Mutational analysis of an antibody Fv against a polysaccharide deacetylase

Target, polysaccharide deacetylase from Arthrobacter sp. Hiyo8 (possibly a single domain): MSTGHSYSLRAWYQSTAKTQFEVYYRNKLGTWTYWTASPWFAANTSYEQAIWDTPPVPAGAEAISFGLNLFSDGQLATDDYEMYDTVGAPSP

Starting Fv: VH: EVQLVESGGGLVQPGGSLRLSCAASGFTSSTSQLHWVRQAPGKGLEWIGEIPFQNGVSNVHEKFKDRFTISVDKAKNSAYLQMNSLRAEDTAVYYCTRFYVGHVGTQALDVWGQGTLVTVSS VL: DIQLTQSPSSLSASVGDRVTITCRASESVDYRFRRLLQWYQQKPGKAPKLLIYAASNLQSGVPSRFSGSGSGTDFTLTISSLQPEDFATYYCQQDFLDPTFGQGTKLEIK

A model of the two together, with the target as the first chain:
Amino acid sequence: MSTGHSYSLRAWYQSTAKTQFEVYYRNKLGTWTYWTASPWFAANTSYEQAIWDTPPVPAGAEAISFGLNLFSDGQLATDDYEMYDTVGAPSP
Amino acid sequence: EVQLVESGGGLVQPGGSLRLSCAASGFTSSTSQLHWVRQAPGKGLEWIGEIPFQNGVSNVHEKFKDRFTISVDKAKNSAYLQMNSLRAEDTAVYYCTRFYVGHVGTQALDVWGQGTLVTVSS
Amino acid sequence: DIQLTQSPSSLSASVGDRVTITCRASESVDYRFRRLLQWYQQKPGKAPKLLIYAASNLQSGVPSRFSGSGSGTDFTLTISSLQPEDFATYYCQQDFLDPTFGQGTKLEIK
Repeated sequence: MSTGHSYSLRAWYQSTAKTQFEVYYRNKLGTWTYWTASPWFAANTSYEQAIWDTPPVPAGAEAISFGLNLFSDGQLATDDYEMYDTVGAPSP
Repeated sequence: EVQLVESGGGLVQPGGSLRLSCAASGFTSSTSQLHWVRQAPGKGLEWIGEIPFQNGVSNVHEKFKDRFTISVDKAKNSAYLQMNSLRAEDTAVYYCTRFYVGHVGTQALDVWGQGTLVTVSS
Repeated sequence: DIQLTQSPSSLSASVGDRVTITCRASESVDYRFRRLLQWYQQKPGKAPKLLIYAASNLQSGVPSRFSGSGSGTDFTLTISSLQPEDFATYYCQQDFLDPTFGQGTKLEIK
């Protein structure tokens, strides 16, 4: 994972309520730290692809973990999680 | 520097329609969305809805979704609030504002336009 | 929707006073470790201005005399030494899903 690079996060989703990506990073000591979230992706009735490019990864980050979250009671279905360095990322 | 300028307000009769515009400048972050918020004279702030520029898929509060729609025009870097079947209680200053997500998942309406007044009166 | 109730609804104070304003939510506005509560200042005829985000974080350019605290359902905005330019209406706001605002607290010069 390259410090200072941004990463394109992608997932297909169907959700009864709006959702957002939440992102953690692992530092050099192996500690996972909450980093950031994306803006909202709207509730929907059919699968759509959520795509979001992160800010530059913090200094000392060795890995990231991410997912779409549901804030309230309801259903969120996800599929095909992908992550690309924005250098060389495929067009959506 | 992000700046937002609302326009399109005015006097309209009950049952009429108006379209408000929000012209954005400096709005280049993928971490941003636009929201509409209104304030009736002497009253508090009321959220109407939101729209990201990227996909143009709006979320309008249930109270308004039968009469109000939100849209964007990427080429003009602008968002719109279409208001139909207006009532006296829709008289308010209408603001557009930026929703920004920052570090540690902090989020806020951090930049506001000056507002545009809509008066619904016979 | 989450209802926000501010106390007091209005307040008179003098320059130099320490002022506290409270905001109570009808249900928790915490999501895991995120406190989804903001404070805004609004002067007559002007748009709201963000003061505090995530309960206690000071927005860039806001004087350090402003501070926020609280969690769950109970939050406080404090002005440590009131200045002439601080006479305004203050709103709390939550964004646990769809945003709502408190009814406002009008701060007037005594």

The site comprises target strand residues, including Glu22, Tyr24, Tyr34 to Ala37 and Ile51 to Asp53, and loop residues, including Lys18, Gln20, Ser38 to Ala42 and Asn69 to Ser72. It offers a mix of aromatic rings, charged groups and accessible backbone. Numbering is sequential along each chain. Antibody residues are marked VH or VL, and residues with no chain label belong to the target. All structures and effects on binding described here are computed, and none has been measured. Each variant is made from and compared with the current lead, initially the starting Fv.

1. VL F33H, in CDR-L1, leaves predicted affinity about the same. The phenylalanine lies against Tyr24 and Tyr34, whereas histidine keeps only Tyr34. The contact with Tyr24 therefore appears dispensable. The mutation is not retained.

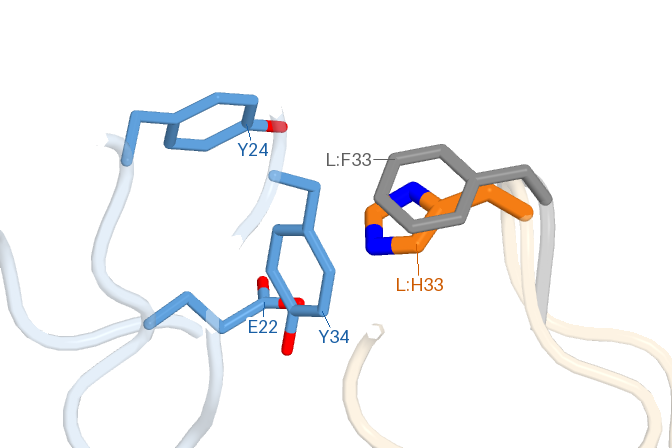
VL F33H is shown with Glu22, Tyr24 and Tyr34, with the old side chain in gray, the new one in orange and target residues in blue. The close-ups each come from a single predicted structure, whose polar contacts are dashed; only those that persist from model to model count as bonds in the text.

2. VH V57L (CDR-H2) with VL R32K/R34G (CDR-L1) gives much lower predicted affinity. In the current lead, both arginines form salt bridges with Glu22. VL Arg32 also hydrogen-bonds to Tyr24, and VL Arg34 bonds to Gln20 and rests on Tyr34, while VH Val57 only grazes Ala42. The variant cannot be placed reliably on the target. Removing the VL Arg34 side chain is a plausible cause, but its effect is not isolated.

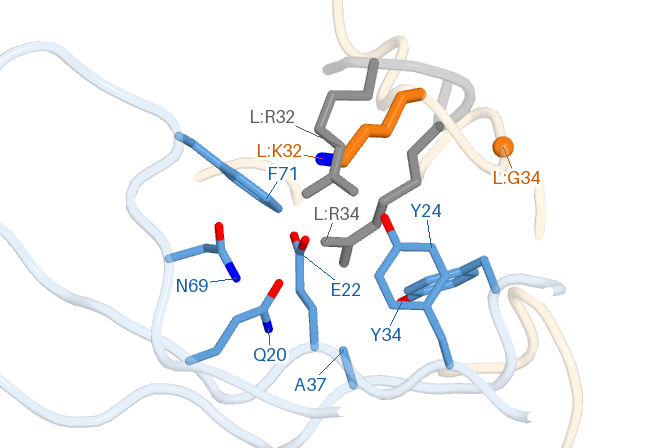
VL R32K/R34G is shown with surrounding target residues, including Gln20, Glu22, Tyr24 and Tyr34.

3. Predicted affinity is much lower with VH G105I, in CDR-H3. The glycine makes only marginal contact with Tyr34 and Trp35, and the variant yields no dependable complex. A bulky, branched side chain may lack room here or disfavor a backbone conformation that glycine allows.

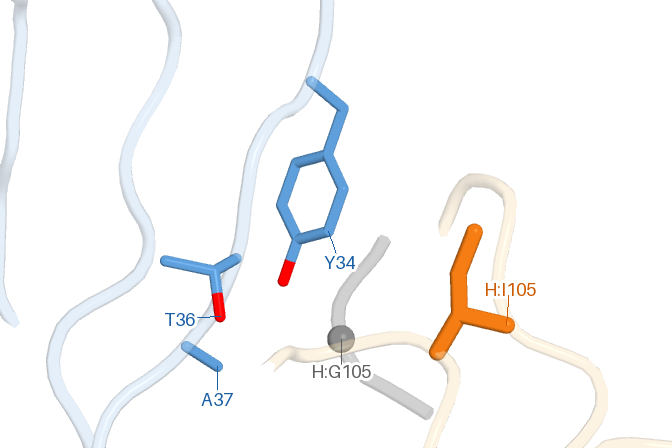
VH G105I is superimposed on the earlier design's pose, beside Tyr34, Thr36 and Ala37.

4. VL R32D has little effect on predicted affinity. The salt bridge to Glu22 and hydrogen bond to Tyr24 disappear, the aspartate sits near the like-charged Glu22, and VL Phe33 loses contact with Tyr24. Tolerance of this charge reversal suggests that the salt bridge contributes little overall. The current lead is unchanged.

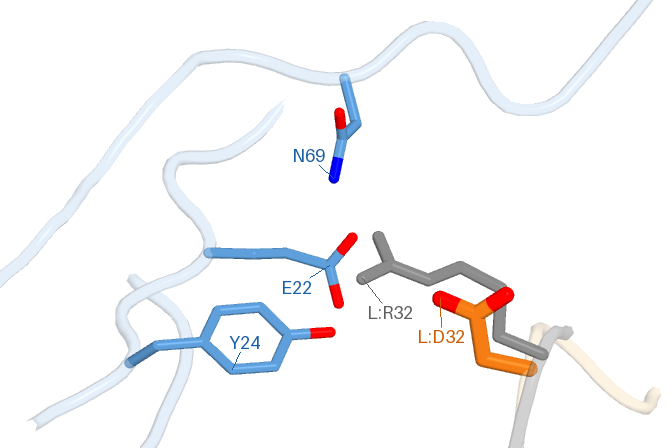
VL R32D is shown with Glu22, Tyr24 and Asn69.

5. With VL F96E, in CDR-L3, predicted affinity is lower. The original ring lies against Phe71, and the variant's binding mode is uncertain. A carboxylate, which is costly to remove from water, is probably a poor partner for this aromatic surface.

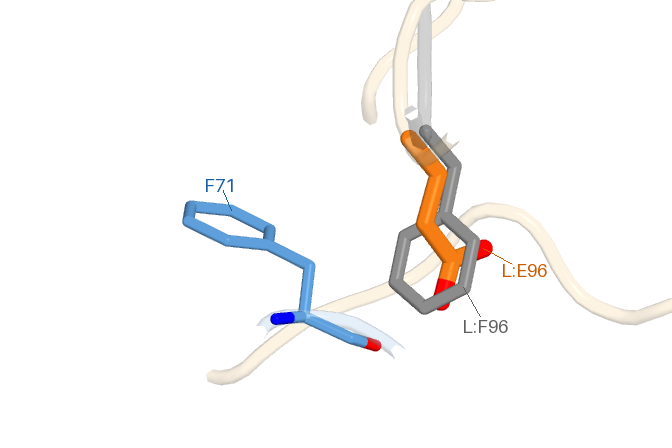
VL F96E is shown beside Phe71.

6. Combining VH Q107M (CDR-H3) with VL R34M/L97Y (CDR-L1 and CDR-L3) makes predicted affinity much lower. Beforehand, VH Gln107 skims Gln20 and Trp40, and VL Leu97 nestles against Lys18, Trp40 and Phe71. No reliable arrangement emerges for the variant. Methionine cannot reproduce the polar bonds of VL Arg34, and tyrosine may crowd the leucine's space, but neither explanation is tested alone.

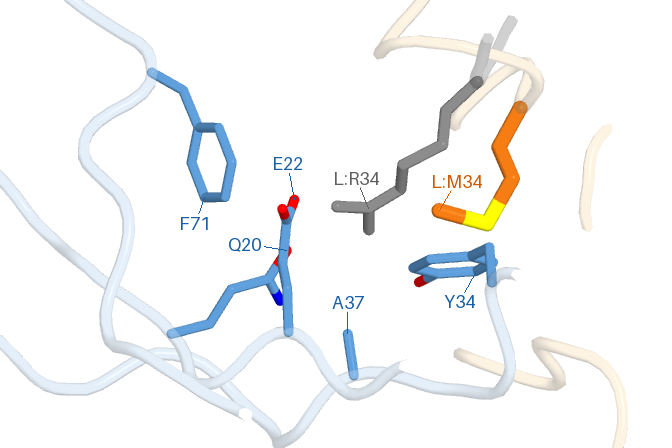
VL R34M is shown with nearby target residues, including Gln20, Glu22 and Tyr34.

7. VH V104M (CDR-H3) with VL D95I/L97M (CDR-L3) gives higher predicted affinity and becomes the current lead. VL Ile95 makes a backbone hydrogen bond to Trp40, which the aspartate scarcely reaches. VL Met97 keeps the leucine's backbone bond to Lys18 and its contacts with Trp40 and Phe71, but not its packing against Lys18. VH Met104 loses the valine's backbone pairing with Trp35.

Elsewhere, VH Ser30 and VH Thr31 engage Asp53, and VH Asn55 bonds to the Gln49 backbone, while contacts from VH Val101 to Ala37, VH Gly102 to Thr36 and VL Phe33 to Tyr24 lapse. The Fv seems to settle differently on the site, and no single mutation can be credited.

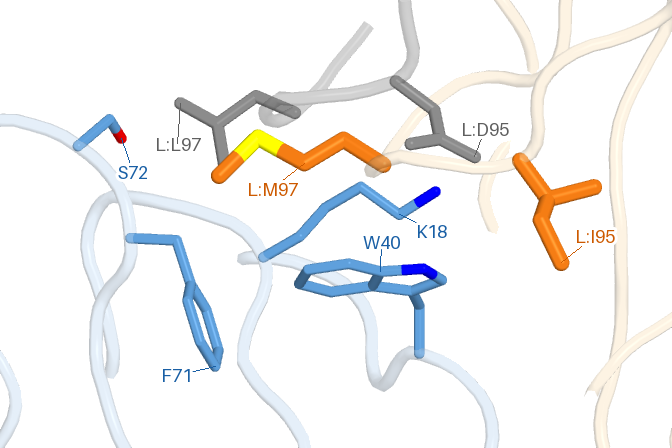
VL D95I/L97M is shown with Lys18, Trp40, Phe71 and Ser72.

8. VL R34D lowers predicted affinity. In the current lead, the arginine hydrogen-bonds to Gln20 and Tyr34 and lies along the latter, whereas aspartate only brushes Tyr34. Contacts also shift in CDR-H3, where VH Gln107 loses a bond to the Ala37 backbone and VH Met104 pairs with Trp35. Aspartate is probably too short to replace arginine, and its charge may be unfavorable near Glu22.

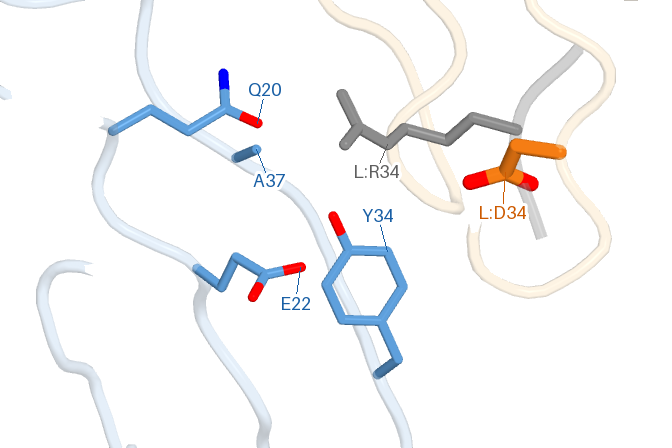
VL R34D is shown with Gln20, Glu22, Tyr34 and Ala37.

9. Predicted affinity is much lower for VL R32P. The arginine pairs with Glu22 and leans on Tyr34, while the proline variant has no well-defined placement. Because aspartate is tolerated here in the starting Fv, distortion of the CDR-L1 backbone is a likelier cause than loss of charge.

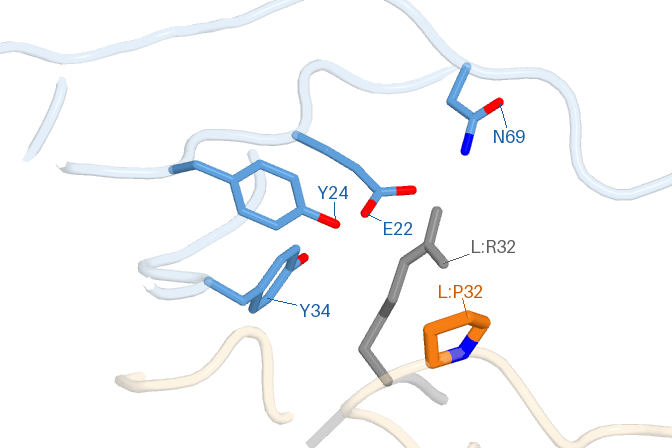
VL R32P is shown with Glu22, Tyr24, Tyr34 and Asn69.

10. VH S58L, in CDR-H2, results in lower predicted affinity. Both serine and leucine make only glancing contact with Ala42. VL Arg32 gains packing against Glu22, but VH Gln33 loses its hydrogen bond to the Trp40 backbone, suggesting an indirect cost of the larger side chain.

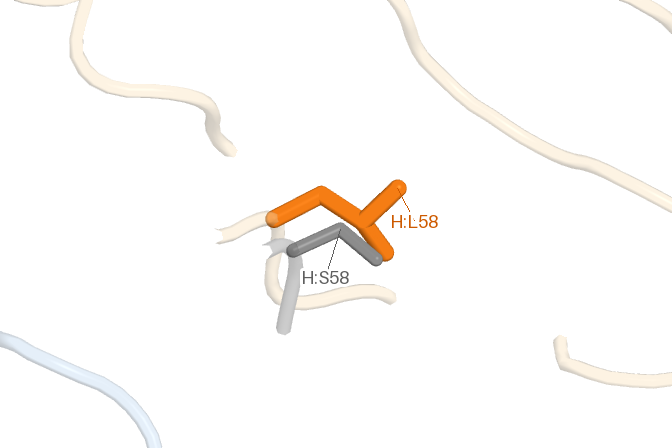
VH S58L is shown with no target residue close enough to draw.

11. For VH E50I, also in CDR-H2, predicted affinity is much lower. The glutamate forms a salt bridge with Lys18 that isoleucine cannot make, and the variant's complex cannot be modelled with confidence. This charge pair appears important, although a structural role for the glutamate is also possible.

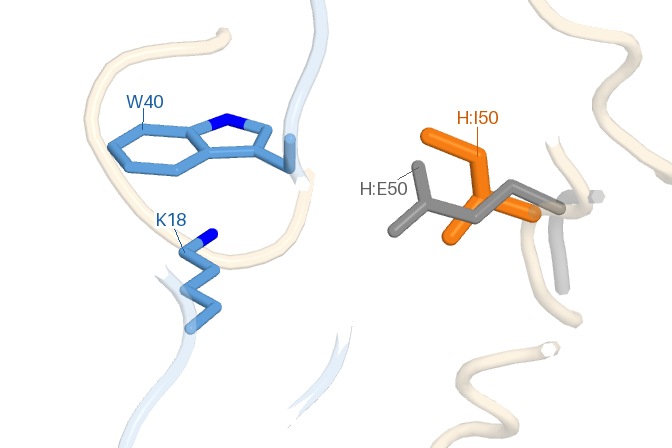
VH E50I is shown with Lys18 and Trp40.

12. VL Y31G, in CDR-L1, leads to much lower predicted affinity. The tyrosine rests against Phe71, and without it the Fv finds no clear position on the target. Glycine removes the aromatic surface and may also loosen the loop.

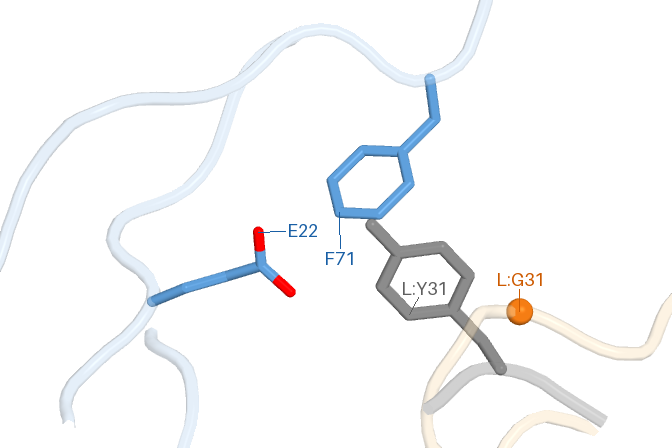
VL Y31G is shown with Glu22 and Phe71.

13. VL Y31G/N57T/M97L, spanning the three light-chain CDRs, has lower predicted affinity. VL Gly31 loses the tyrosine's contact with Phe71, and VL position 57 makes no persistent contact before or after. VL Leu97 keeps Trp40 and the backbone bond to Lys18, but its side chain meets Lys18 in place of Phe71. Poorer coverage of Phe71 may explain the loss. The contacts do not show why it is milder than with VL Y31G alone.

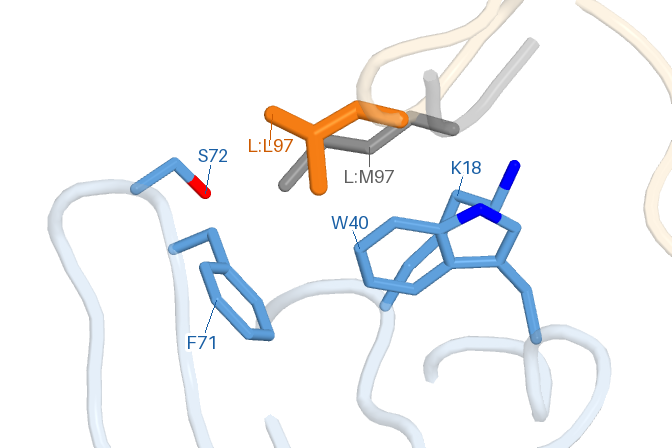
VL M97L is shown with Lys18, Trp40, Phe71 and Ser72.

14. Predicted affinity is essentially unchanged by VH S30A, in CDR-H1. The serine's hydrogen bond to Asp53 gives way to packing and a backbone-to-backbone bond with the same residue, which may compensate for the missing hydroxyl. The current lead keeps serine.

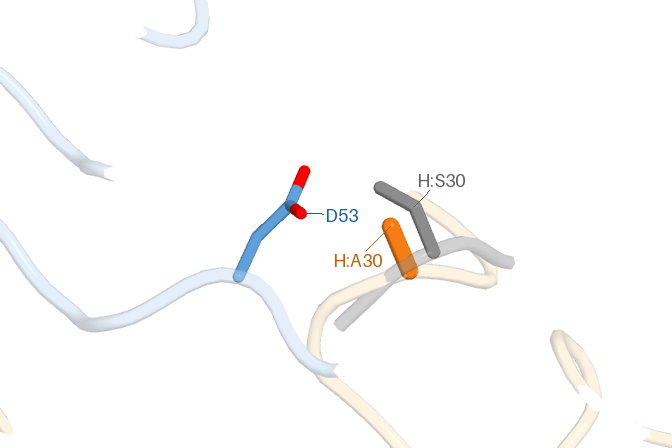
VH S30A is shown beside Asp53.

15. VH S58R gives lower predicted affinity. Like serine, arginine hardly reaches Ala42. The bond from VH Gln33 to the Trp40 backbone is lost, although other contacts appear, including backbone pairing between VH Met104 and Trp35. Leucine and arginine disrupt the same bond despite their different chemistry, which points to size as the problem.

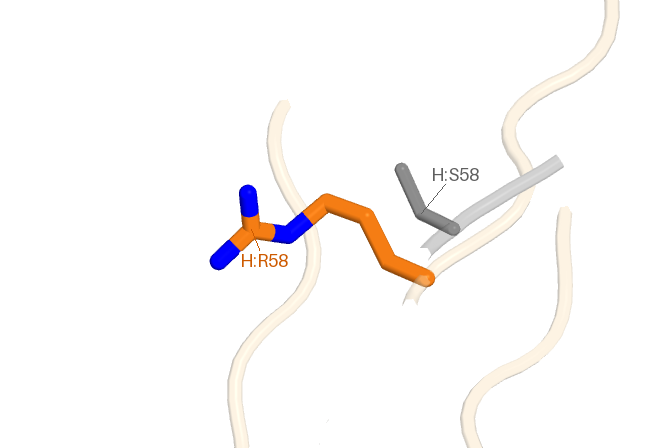
VH S58R is shown with no target residue near enough to include.

16. VH Q54T (CDR-H2) with VL Y31H/R34F leaves predicted affinity about level. VH Thr54 preserves the glutamine's contact with Ile51 and adds a bond to its backbone. VL His31 keeps Phe71, reaches Trp40 and hydrogen-bonds to Gln20. VL Phe34, however, gives up the arginine's contacts with Gln20 and Tyr34, and VH Gln107 loses its bond to Ala37. Gains and losses may cancel, and the variant is not carried forward.

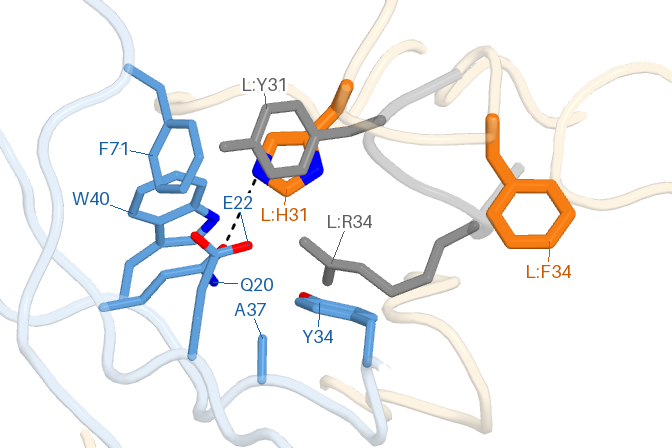
VL Y31H/R34F is shown with target residues including Gln20, Tyr34, Trp40 and Phe71.

17. With VL L36F, in CDR-L1, predicted affinity is much higher, and this variant becomes the current lead. Neither the leucine it replaces nor the phenylalanine makes sustained contact with the target. The changes appear in CDR-H3: VH Phe99 regains Trp40, VH Gly102 restores its backbone bond to Thr36, and VH Val101 exchanges Pro39 and Trp52 for Ala37, while VH Gln107 loses its bond to Ala37. The larger ring may support CDR-H3 from within the Fv, though the contacts do not establish this.

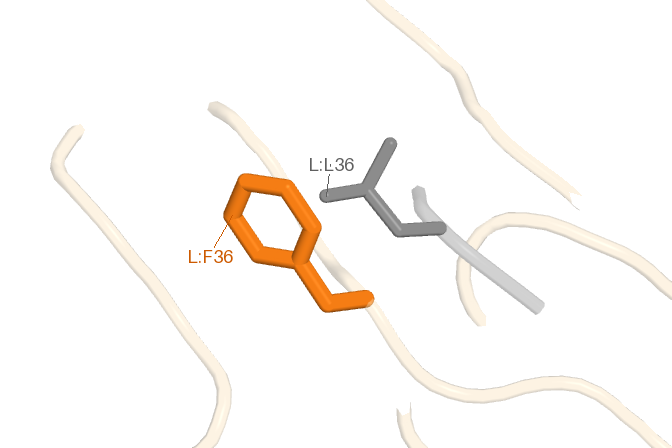
VL L36F is shown with no target residue close enough to draw.

18. VH Q54F/Q107E with VL P99Q (CDR-L3) yields much lower predicted affinity. VH Phe54 keeps Ile51 and adds Phe41, VH Glu107 remains peripheral, and VL Gln99 loses the proline's faint contact with Lys18. VL Arg34 and VL Ile95 gain interactions, but packing is lost between VH Asn55 and Phe41, VH Val57 and Glu48, and VH Phe99 and Trp40. The new ring may displace its neighbors, or the added charge or missing proline may unsettle the loops. These effects cannot be separated.

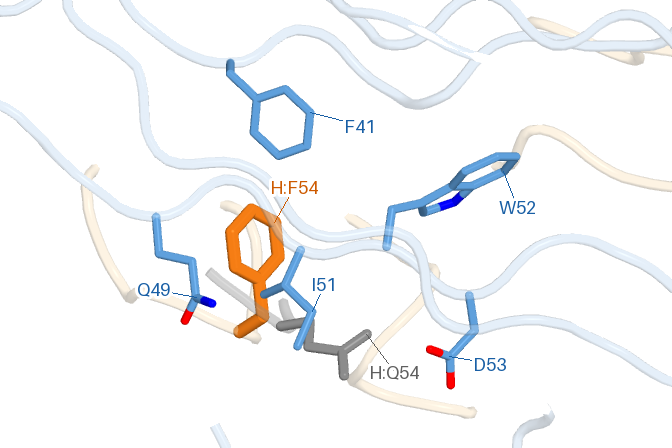
VH Q54F is shown with Phe41, Gln49, Ile51, Trp52 and Asp53.

The best design is variant 17, which carries VH V104M and VL L36F/D95I/L97M. Its predicted affinity is much higher than that of the starting Fv, and its interface is modelled with confidence.

Final Fv: VH: EVQLVESGGGLVQPGGSLRLSCAASGFTSSTSQLHWVRQAPGKGLEWIGEIPFQNGVSNVHEKFKDRFTISVDKAKNSAYLQMNSLRAEDTAVYYCTRFYVGHMGTQALDVWGQGTLVTVSS VL: DIQLTQSPSSLSASVGDRVTITCRASESVDYRFRRFLQWYQQKPGKAPKLLIYAASNLQSGVPSRFSGSGSGTDFTLTISSLQPEDFATYYCQQIFMDPTFGQGTKLEIK

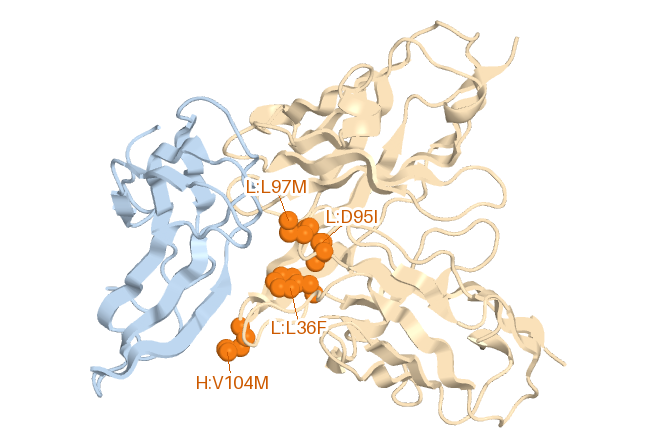
The final complex is shown with the target in pale blue, the Fv in pale orange and the side chains that differ from the start as orange spheres.

Against this target, the predictions favor acidic partners for Lys18 and aromatic or hydrophobic cover for Trp40 and Phe71. VH Glu50 and VL Asp98 supply the charge, although only the former is tested. VL Tyr31 and VL Phe96 meet Phe71, and VH Phe99 meets Pro39 and Trp40. A long, positive hydrogen-bond donor, VL Arg34, suits Gln20, Glu22 and Tyr34, and its replacement is tolerated only in a combination where VL His31 takes over the bond to Gln20.

The predictions also favor preserving the bonds from VH Gln33 to the Trp40 backbone and from the CDR-H3 backbone to Trp35 and Thr36, with CDR-H1 and CDR-H2 extending the interface to Asp53 and Ile51. Phenylalanine at VL position 36 gives the clearest predicted gain, apparently indirectly, while VH Met104, VL Ile95 and VL Met97 are supported only as a group. VH position 30 and VL positions 32 and 33 allow some variation. The changes to avoid, by these predictions, are bulk at VH positions 58 and 105, loss of the acid at VH position 50, glycine at VL position 31, proline at VL position 32, and acidic side chains at VL positions 34 and 96.